Student: The target is the protein component of ribonuclease P from Candidatus Falkowbacteria. What is its site like?

Target sequence: MLPKENRITKKNEFDAFFGKEFKRAGGYSVSSKNFVIKSIMKKDGKSRIGFIINTKVDKRASVRNKIKRQVREVFHMNLNNLKKTVEILVVIQKGAKSLDFGQIEEEIVDLLKKMQLL

Starting minibinder: MKNLSLEEKKELFEKFMKIKSPEELKKLAEDYGVTLFPAEDEEEDEGLDWYGSMYAFLLEYEKAVN

The predicted pose of the binder on its target:
Amino acid sequence: MLPKENRITKKNEFDAFFGKEFKRAGGYSVSSKNFVIKSIMKKDGKSRIGFIINTKVDKRASVRNKIKRQVREVFHMNLNNLKKTVEILVVIQKGAKSLDFGQIEEEIVDLLKKMQLL
Amino acid sequence: MKNLSLEEKKELFEKFMKIKSPEELKKLAEDYGVTLFPAEDEEEDEGLDWYGSMYAFLLEYEKAVN
Repeated sequence: MLPKENRITKKNEFDAFFGKEFKRAGGYSVSSKNFVIKSIMKKDGKSRIGFIINTKVDKRASVRNKIKRQVREVFHMNLNNLKKTVEILVVIQKGAKSLDFGQIEEEIVDLLKKMQLL
Repeated sequence: MKNLSLEEKKELFEKFMKIKSPEELKKLAEDYGVTLFPAEDEEEDEGLDWYGSMYAFLLEYEKAVN
């Protein structure tokens, strides 16, 4: 399970990934069919990851939470392999509902490689 | 269902970035006709599901305005 110290949980921390603040911070964004990943480089501290799921994926919180747990586990498995200390936002899109864990892992790892974080 | 103009989308985005409470979020969503799907009993994600619906909605408009 991804440690609490490696999670983004506060609204003001998520706000940093949108608008002018994101651009000013040198933020970088990549996307695939099912995920958008945004990153901001850090000078020190620990990498942290926040997770947002599009409610269009499923109206049921239990389904959305299952998908979020799977995505969080991919980041937990790769946390020690990140090449840089970063703040990451993951936005989970509608199509993610159709993916099994292996497909989720493959798609996210490919995005992280595009971002030069793996 | 939603017929927000580009100006209304920009206003919504700017207001959302300034809110600090779930009550303000509910009022803002009502004012702009945005549907929220809050977490019912998930402790860890309760507040994020409220904000997460709005972030996901605004991400779509941010791409359109870009």

Tutor: The target has a hydrophobic patch, including Phe14, Phe18, Ile52 and Val91, alongside basic residues such as Lys11, Arg64 and Lys68. The binder meets it with helices 1 and 3 and an acidic loop. Every structure and binding effect here is predicted rather than measured.

Student: What does Glu42Asp/Tyr55Leu do to the binder?

Tutor: It ranks lower, so the start remains the running best. Binder Glu42 has no stable contact, but Tyr55, on helix 3, lies against target Phe14, Phe18 and Ile52 and hydrogen-bonds to Asp15 and the Lys11 backbone. Leucine lacks both ring and hydroxyl, a plausible cause, though this design cannot be placed reliably on the target.

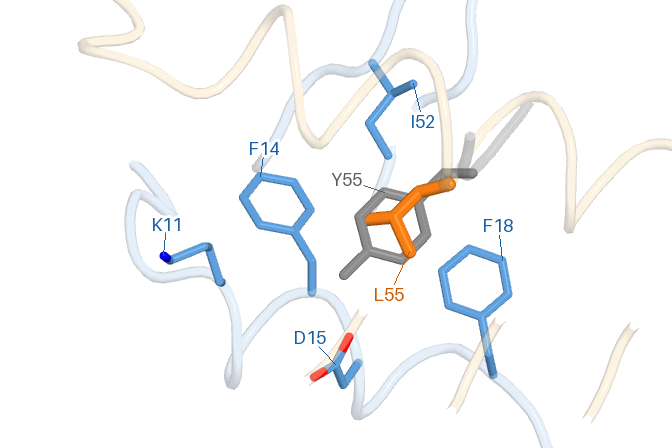
Tyr55Leu, with the old side chain gray, the new one orange, and target Lys11, Phe14, Asp15, Phe18 and Ile52 blue. Each close-up shows one of several predicted models, with close polar atoms joined by dashes; only those that persist from model to model count as bonds in the text.

Student: And Met17Lys/Ile19Val/Leu48Met/Gly52Ile?

Tutor: Predicted affinity is higher, making this the running best. On helix 3, binder Ile52 reaches target Phe14 and Ile52 where glycine offers almost nothing, and Met48 adds target Lys10 and Lys11 to leucine's Thr9 and Phe14. Binder Lys17 trades packing against target Asp15 for a backbone hydrogen bond to Lys11, which Val19 only grazes. Better coverage of the patch may help, but the pose shifts and no substitution is isolated.

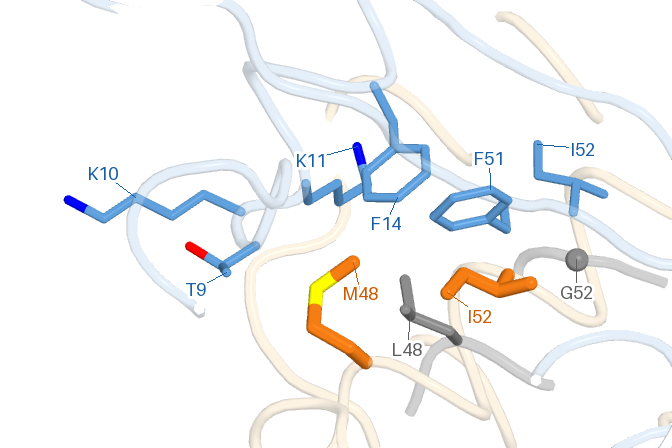
Leu48Met/Gly52Ile beside target Thr9, Lys10, Lys11, Phe14 and Ile52.

Student: How about Lys9Phe/Phe37Tyr?

Tutor: This design ranks higher, and both substitutions carry forward. Binder position 9 makes no lasting contact either way, and loop residue Tyr37 keeps phenylalanine's packing against target Thr55 and backbone hydrogen bond to Arg64. Binder Glu60 gains a hydrogen bond to target Asn54, but contacts at the changed positions don't explain the gain.

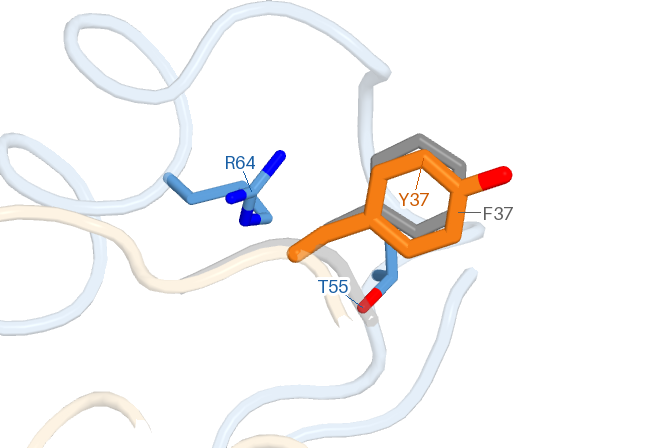
Phe37Tyr with target Thr55 and Arg64.

Student: What happens with Leu59Ala?

Tutor: It is expected to enhance affinity and is kept. This helix 3 residue still touches target Phe18 and Val91, though no longer Ile52, while binder Leu58 and Glu62 now meet Phe18. The smaller side chain perhaps lets the helix settle more snugly.

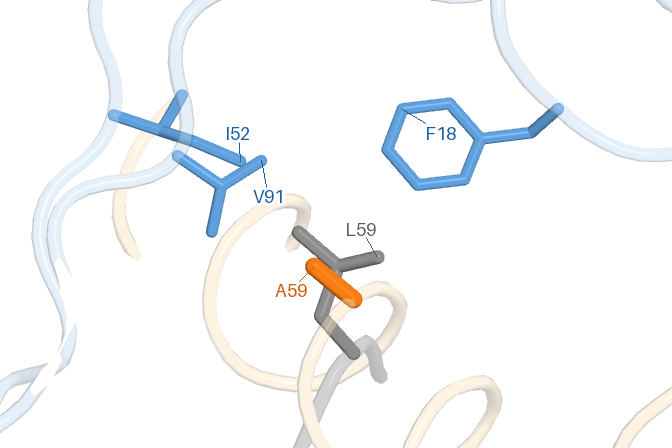
Leu59Ala near target Phe18, Ile52 and Val91.

Student: And Tyr37Phe/Met48Ile/Tyr55Phe/Ala59Tyr?

Tutor: Predicted affinity is lower, so the running best stands. Binder Phe37 keeps its contacts, but Ile48 loses target Lys11, and Phe55 packs without tyrosine's hydrogen bonds. Tyr59 finds no new partner, and binder Leu58 and Glu62 leave target Phe18. Either the missing hydroxyl at 55 or crowding at 59 could contribute.

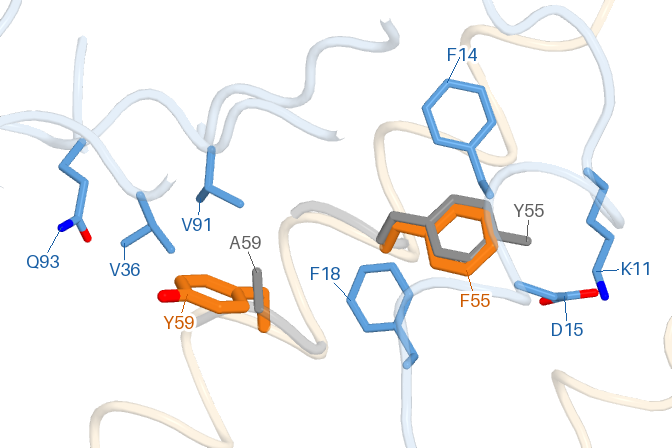
Tyr55Phe/Ala59Tyr among target Lys11, Phe14, Asp15, Phe18 and Val91.

Student: What does Glu44Tyr do?

Tutor: The design is more likely to bind, by the model, and becomes the running best. This loop residue gives up salt bridges to target Lys68 and Arg72, instead resting against Phe14 and hydrogen-bonding to the Ile8 backbone. Even on a basic surface, a ring that reaches the hydrophobic patch can apparently outweigh charge pairing.

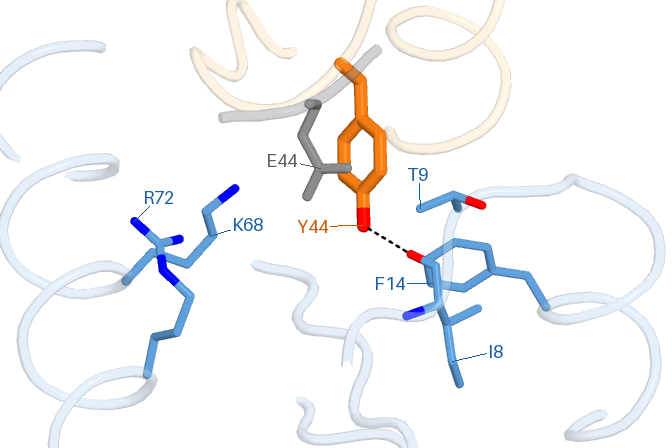
Glu44Tyr with target Ile8, Phe14, Lys68 and Arg72.

Student: How does Tyr55Glu/Ala56Tyr fare?

Tutor: It ranks far lower and is dropped. No dependable pose emerges, so the reasons are inferences. Glutamate would put a charge by the target's hydrophobic patch and acidic Asp15, while tyrosine might crowd the spot where binder Ala56 meets target Asn54.

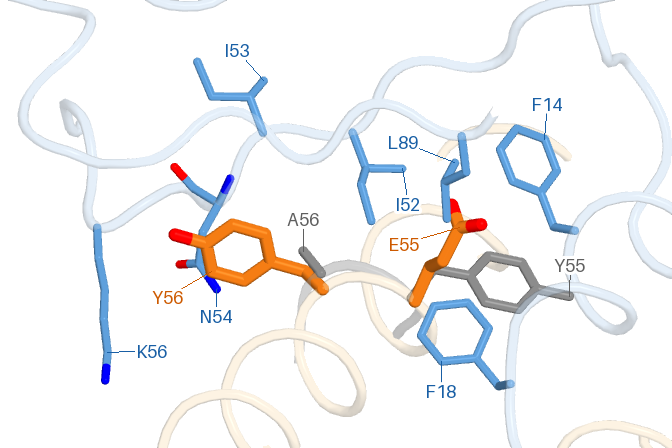
Tyr55Glu/Ala56Tyr laid onto the earlier design's pose, near target Phe14, Phe18, Ile52 and Asn54.

Student: And Asp41Gly/Glu43Trp?

Tutor: The pair is expected to reduce affinity and is not kept. Binder Trp43 lies against target Leu2, Arg7, Phe51 and Arg72, but glutamate's salt bridges to Arg7, Lys68 and Arg72 disappear, as does the one from binder Asp41 to Lys68. The new packing seemingly fails to repay those losses, and glycine may loosen the loop.

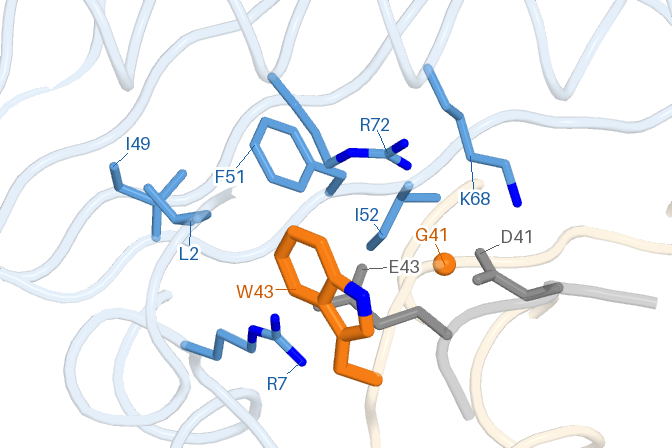
Asp41Gly/Glu43Trp beside target Leu2, Arg7, Phe51, Lys68 and Arg72.

Student: What about Ala39Gly/Asp41Leu?

Tutor: It ranks higher and takes over as the running best. Binder Gly39 retains the backbone hydrogen bond to target Arg64, while Leu41 exchanges the salt bridge with target Lys68 for packing against Ile53. Binder Tyr37 gains contact with target Asn54 and backbone hydrogen bonding to Thr55. The loop appears to fit better, though neither substitution can take sole credit.

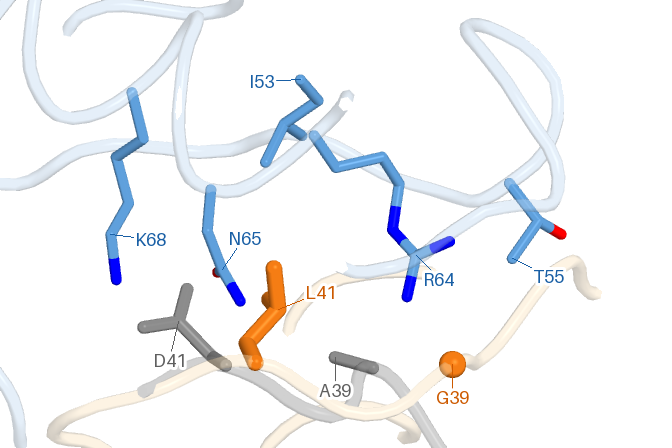
Ala39Gly/Asp41Leu with target Ile53, Thr55, Arg64 and Lys68.

Student: And Ile52Asn in the binder?

Tutor: Predicted affinity is lower, so isoleucine stays. Asparagine still touches target Ile52 but loses Phe14, and binder Tyr37 loses its backbone pairing with target Thr55. A polar amide probably suits this greasy surface poorly.

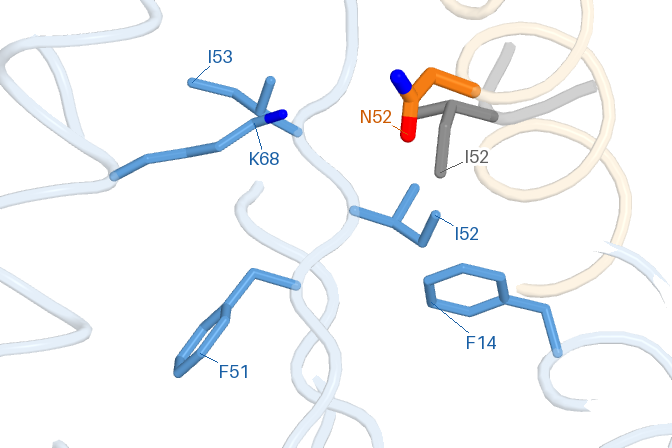
Binder Ile52Asn near target Phe14, Phe51, Ile52 and Ile53.

Student: What comes of Glu14Met/Pro38Ala/Gly39Glu/Lys63Ile?

Tutor: This design is far less likely to bind, by the model, and is set aside. On helix 3, binder Lys63 touches target Ser31 and hydrogen-bonds to Gln93 and the Ser32 backbone, whereas isoleucine only meets Val36. Binder Glu39 gains a salt bridge to target Lys68, but Tyr37 loses its pairing with target Thr55. Binder Ala38 makes little contact and Met14 nothing steady. Lost polar bonds and a rearranged loop may both matter.

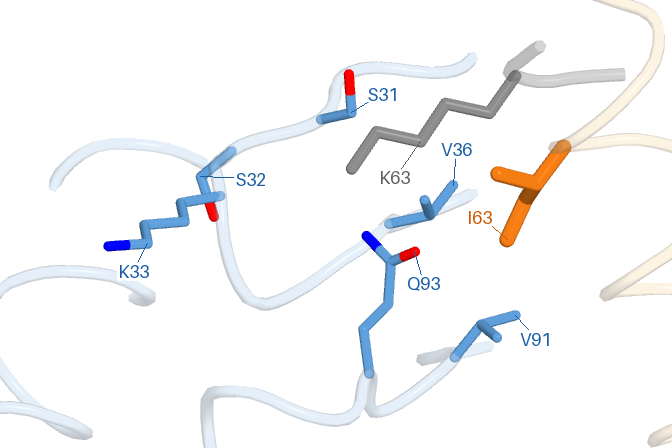
Lys63Ile beside target Ser31, Ser32, Val36 and Gln93.

Student: And Val19Tyr/Tyr37Ser/Tyr44Met/Ala56Thr?

Tutor: It ranks far lower, leaving the running best unchanged. It removes the ring of binder Tyr37, which lies along target Asn54, Thr55 and Lys56, and that of Tyr44, which now meets target Thr9, Phe14 and Lys68 and hydrogen-bonds to the Phe51 backbone. Those losses look costly, but the new pose is too uncertain to interpret, and added bulk at 19 or 56 could contribute.

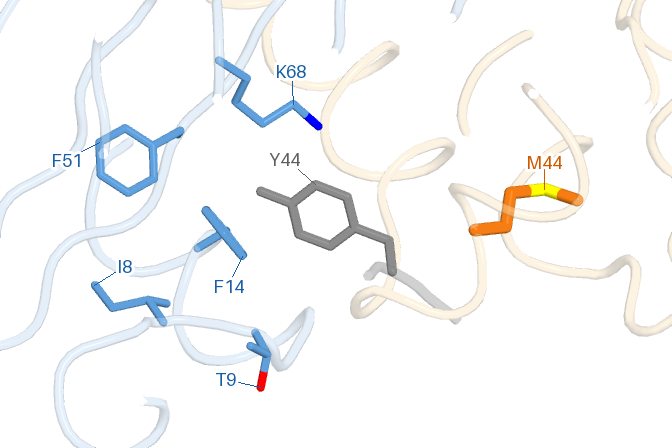
Tyr44Met with target Thr9, Phe14, Phe51 and Lys68.

Student: How about Leu41Asp/Glu42Pro/Tyr44Glu/Ile52Asn?

Tutor: Predicted affinity is much lower, and none is kept. Binder Asp41 and Glu44 both form salt bridges with target Lys68 and Arg72, yet positions 44 and 52 let go of target Phe14. Binder Pro42 loses glutamate's backbone hydrogen bonds and its salt bridge to target Arg69. Extra charge pairs seem a poor replacement.

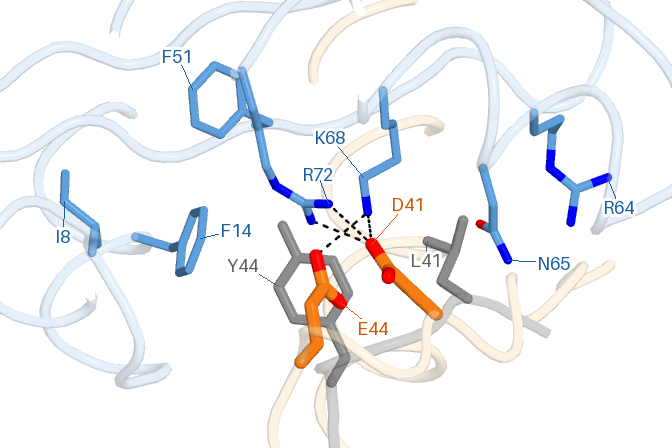
Leu41Asp/Tyr44Glu among target Phe14, Asn65, Lys68 and Arg72.

Student: What does Glu42Asn/Ser53Asn do?

Tutor: It is expected to reduce affinity sharply and is dropped. Binder Glu42 pairs with target Arg69 and makes backbone hydrogen bonds to Asn65 and Lys68, while Asn42 holds nothing steadily. Binder Asn53 gains hydrogen bonds to target Thr55 as Tyr37 loses its backbone pairing there. The missing charge, competition for Thr55, or both may unsettle the loop.

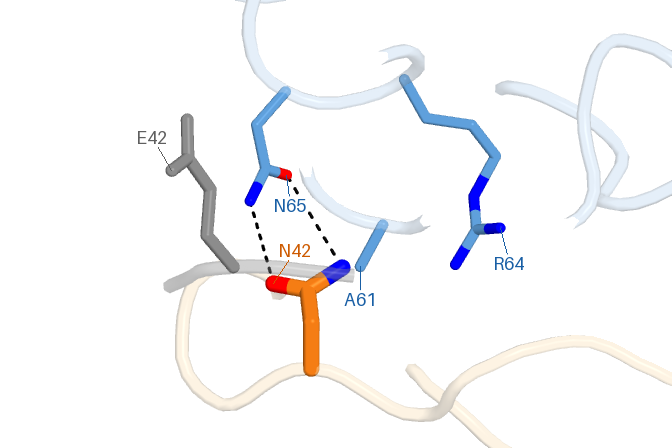
Glu42Asn near target Ala61, Arg64 and Asn65, with the old binder laid onto the new pose.

Student: And Met48Asp?

Tutor: That ranks far lower, so methionine remains. Its packing against target Lys10, Lys11 and Phe14 vanishes, and aspartate finds no stable partner despite those lysines. The position probably needs a nonpolar chain to lie along their hydrocarbon stems and the aromatic ring.

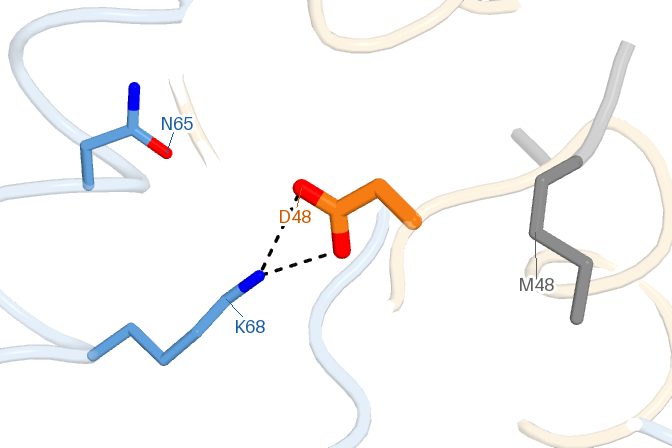
Met48Asp with target Asn65 and Lys68, the old binder superimposed on the new pose.

Student: What about Glu43Leu/Tyr44Gln?

Tutor: By the model, it is much less likely to bind, and the running best holds. Neither new residue engages the target consistently. Binder Glu43's salt bridges to target Arg7 and Arg72 go together with Tyr44's packing and hydrogen bond, so their costs cannot be separated.

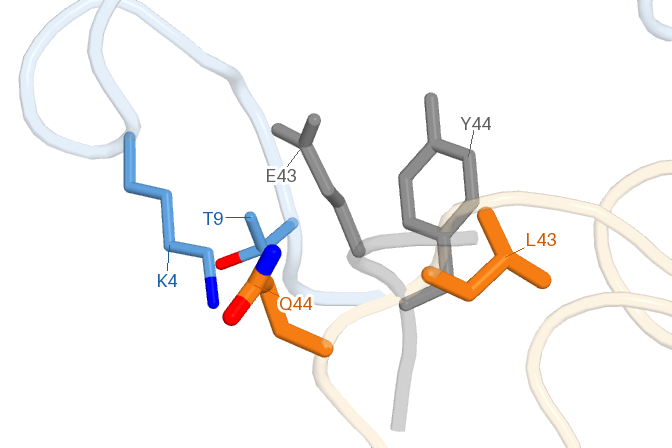
Glu43Leu/Tyr44Gln with target Lys4 and Thr9, the old binder overlaid on the new pose.

Student: How does Glu62Ile fare?

Tutor: Predicted affinity is far lower, so glutamate stays. On helix 3, isoleucine preserves contact with target Phe18 but cannot form the salt bridge to Lys38. That charge pair seems important, although binder Tyr37 also loses contacts.

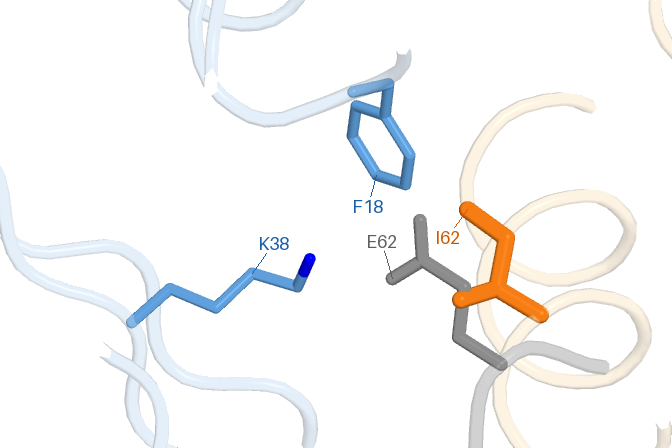
Glu62Ile beside target Phe18 and Lys38.

Student: And Lys17Met/Tyr55Leu?

Tutor: It ranks far lower and is not kept. Binder Lys17 and Tyr55 both contact target Lys11 and Asp15, and the tyrosine also covers the hydrophobic patch. As with the earlier Leu55 design, no trustworthy pose results, which points to position 55 without isolating it.

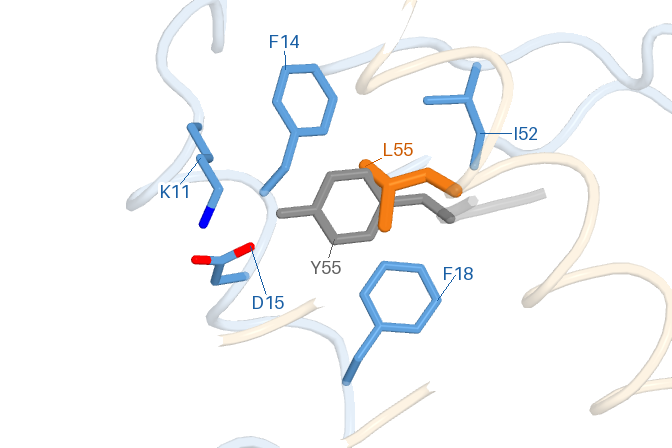
Tyr55Leu among target Lys11, Phe14, Asp15, Phe18 and Ile52.

Student: Which design is best overall?

Tutor: The one carrying Lys9Phe/Met17Lys/Ile19Val/Phe37Tyr/Ala39Gly/Asp41Leu/Glu44Tyr/Leu48Met/Gly52Ile/Leu59Ala. It ranks far higher than the start, and its interface is predicted with confidence.

Its sequence: MKNLSLEEFKELFEKFKKVKSPEELKKLAEDYGVTLYPGELEEYDEGMDWYISMYAFLAEYEKAVN

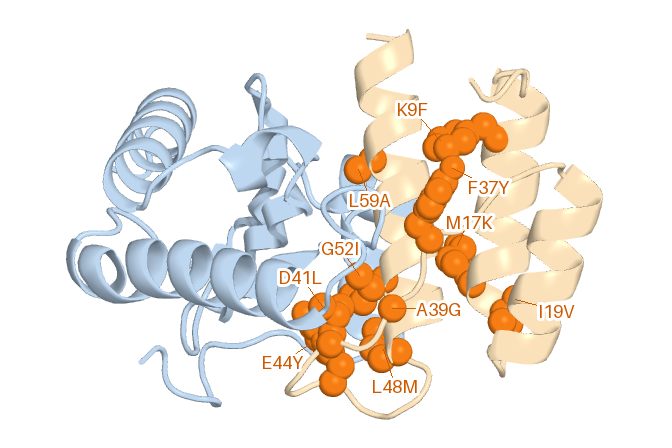
The whole final complex, target pale blue and binder pale orange, with side chains that differ from the start as orange spheres.

Student: So what does this target want from a binder?

Tutor: The predictions favor covering target Phe14 with binder Tyr44 and nonpolar Met48 and Ile52. Beside target Phe18, they favor a small residue at binder position 59 and a glutamate at 62 that reaches target Lys38. Single substitutions support each of these choices.

Combined substitutions suggest, less firmly, keeping binder Tyr55 for both ring and hydroxyl, Tyr37 and Leu41 along target residues 53 to 56, and Lys63 for hydrogen bonding. They also point to acidic residues at binder positions 42 and 43, facing the target's arginines.

The predictions argue against short polar side chains at binder positions 48 and 52, bulk at 59, and removing the ring at 55 or the charge at 62. Basic as this target is, they do not favor giving up cover on its hydrophobic patch for more acidic residues.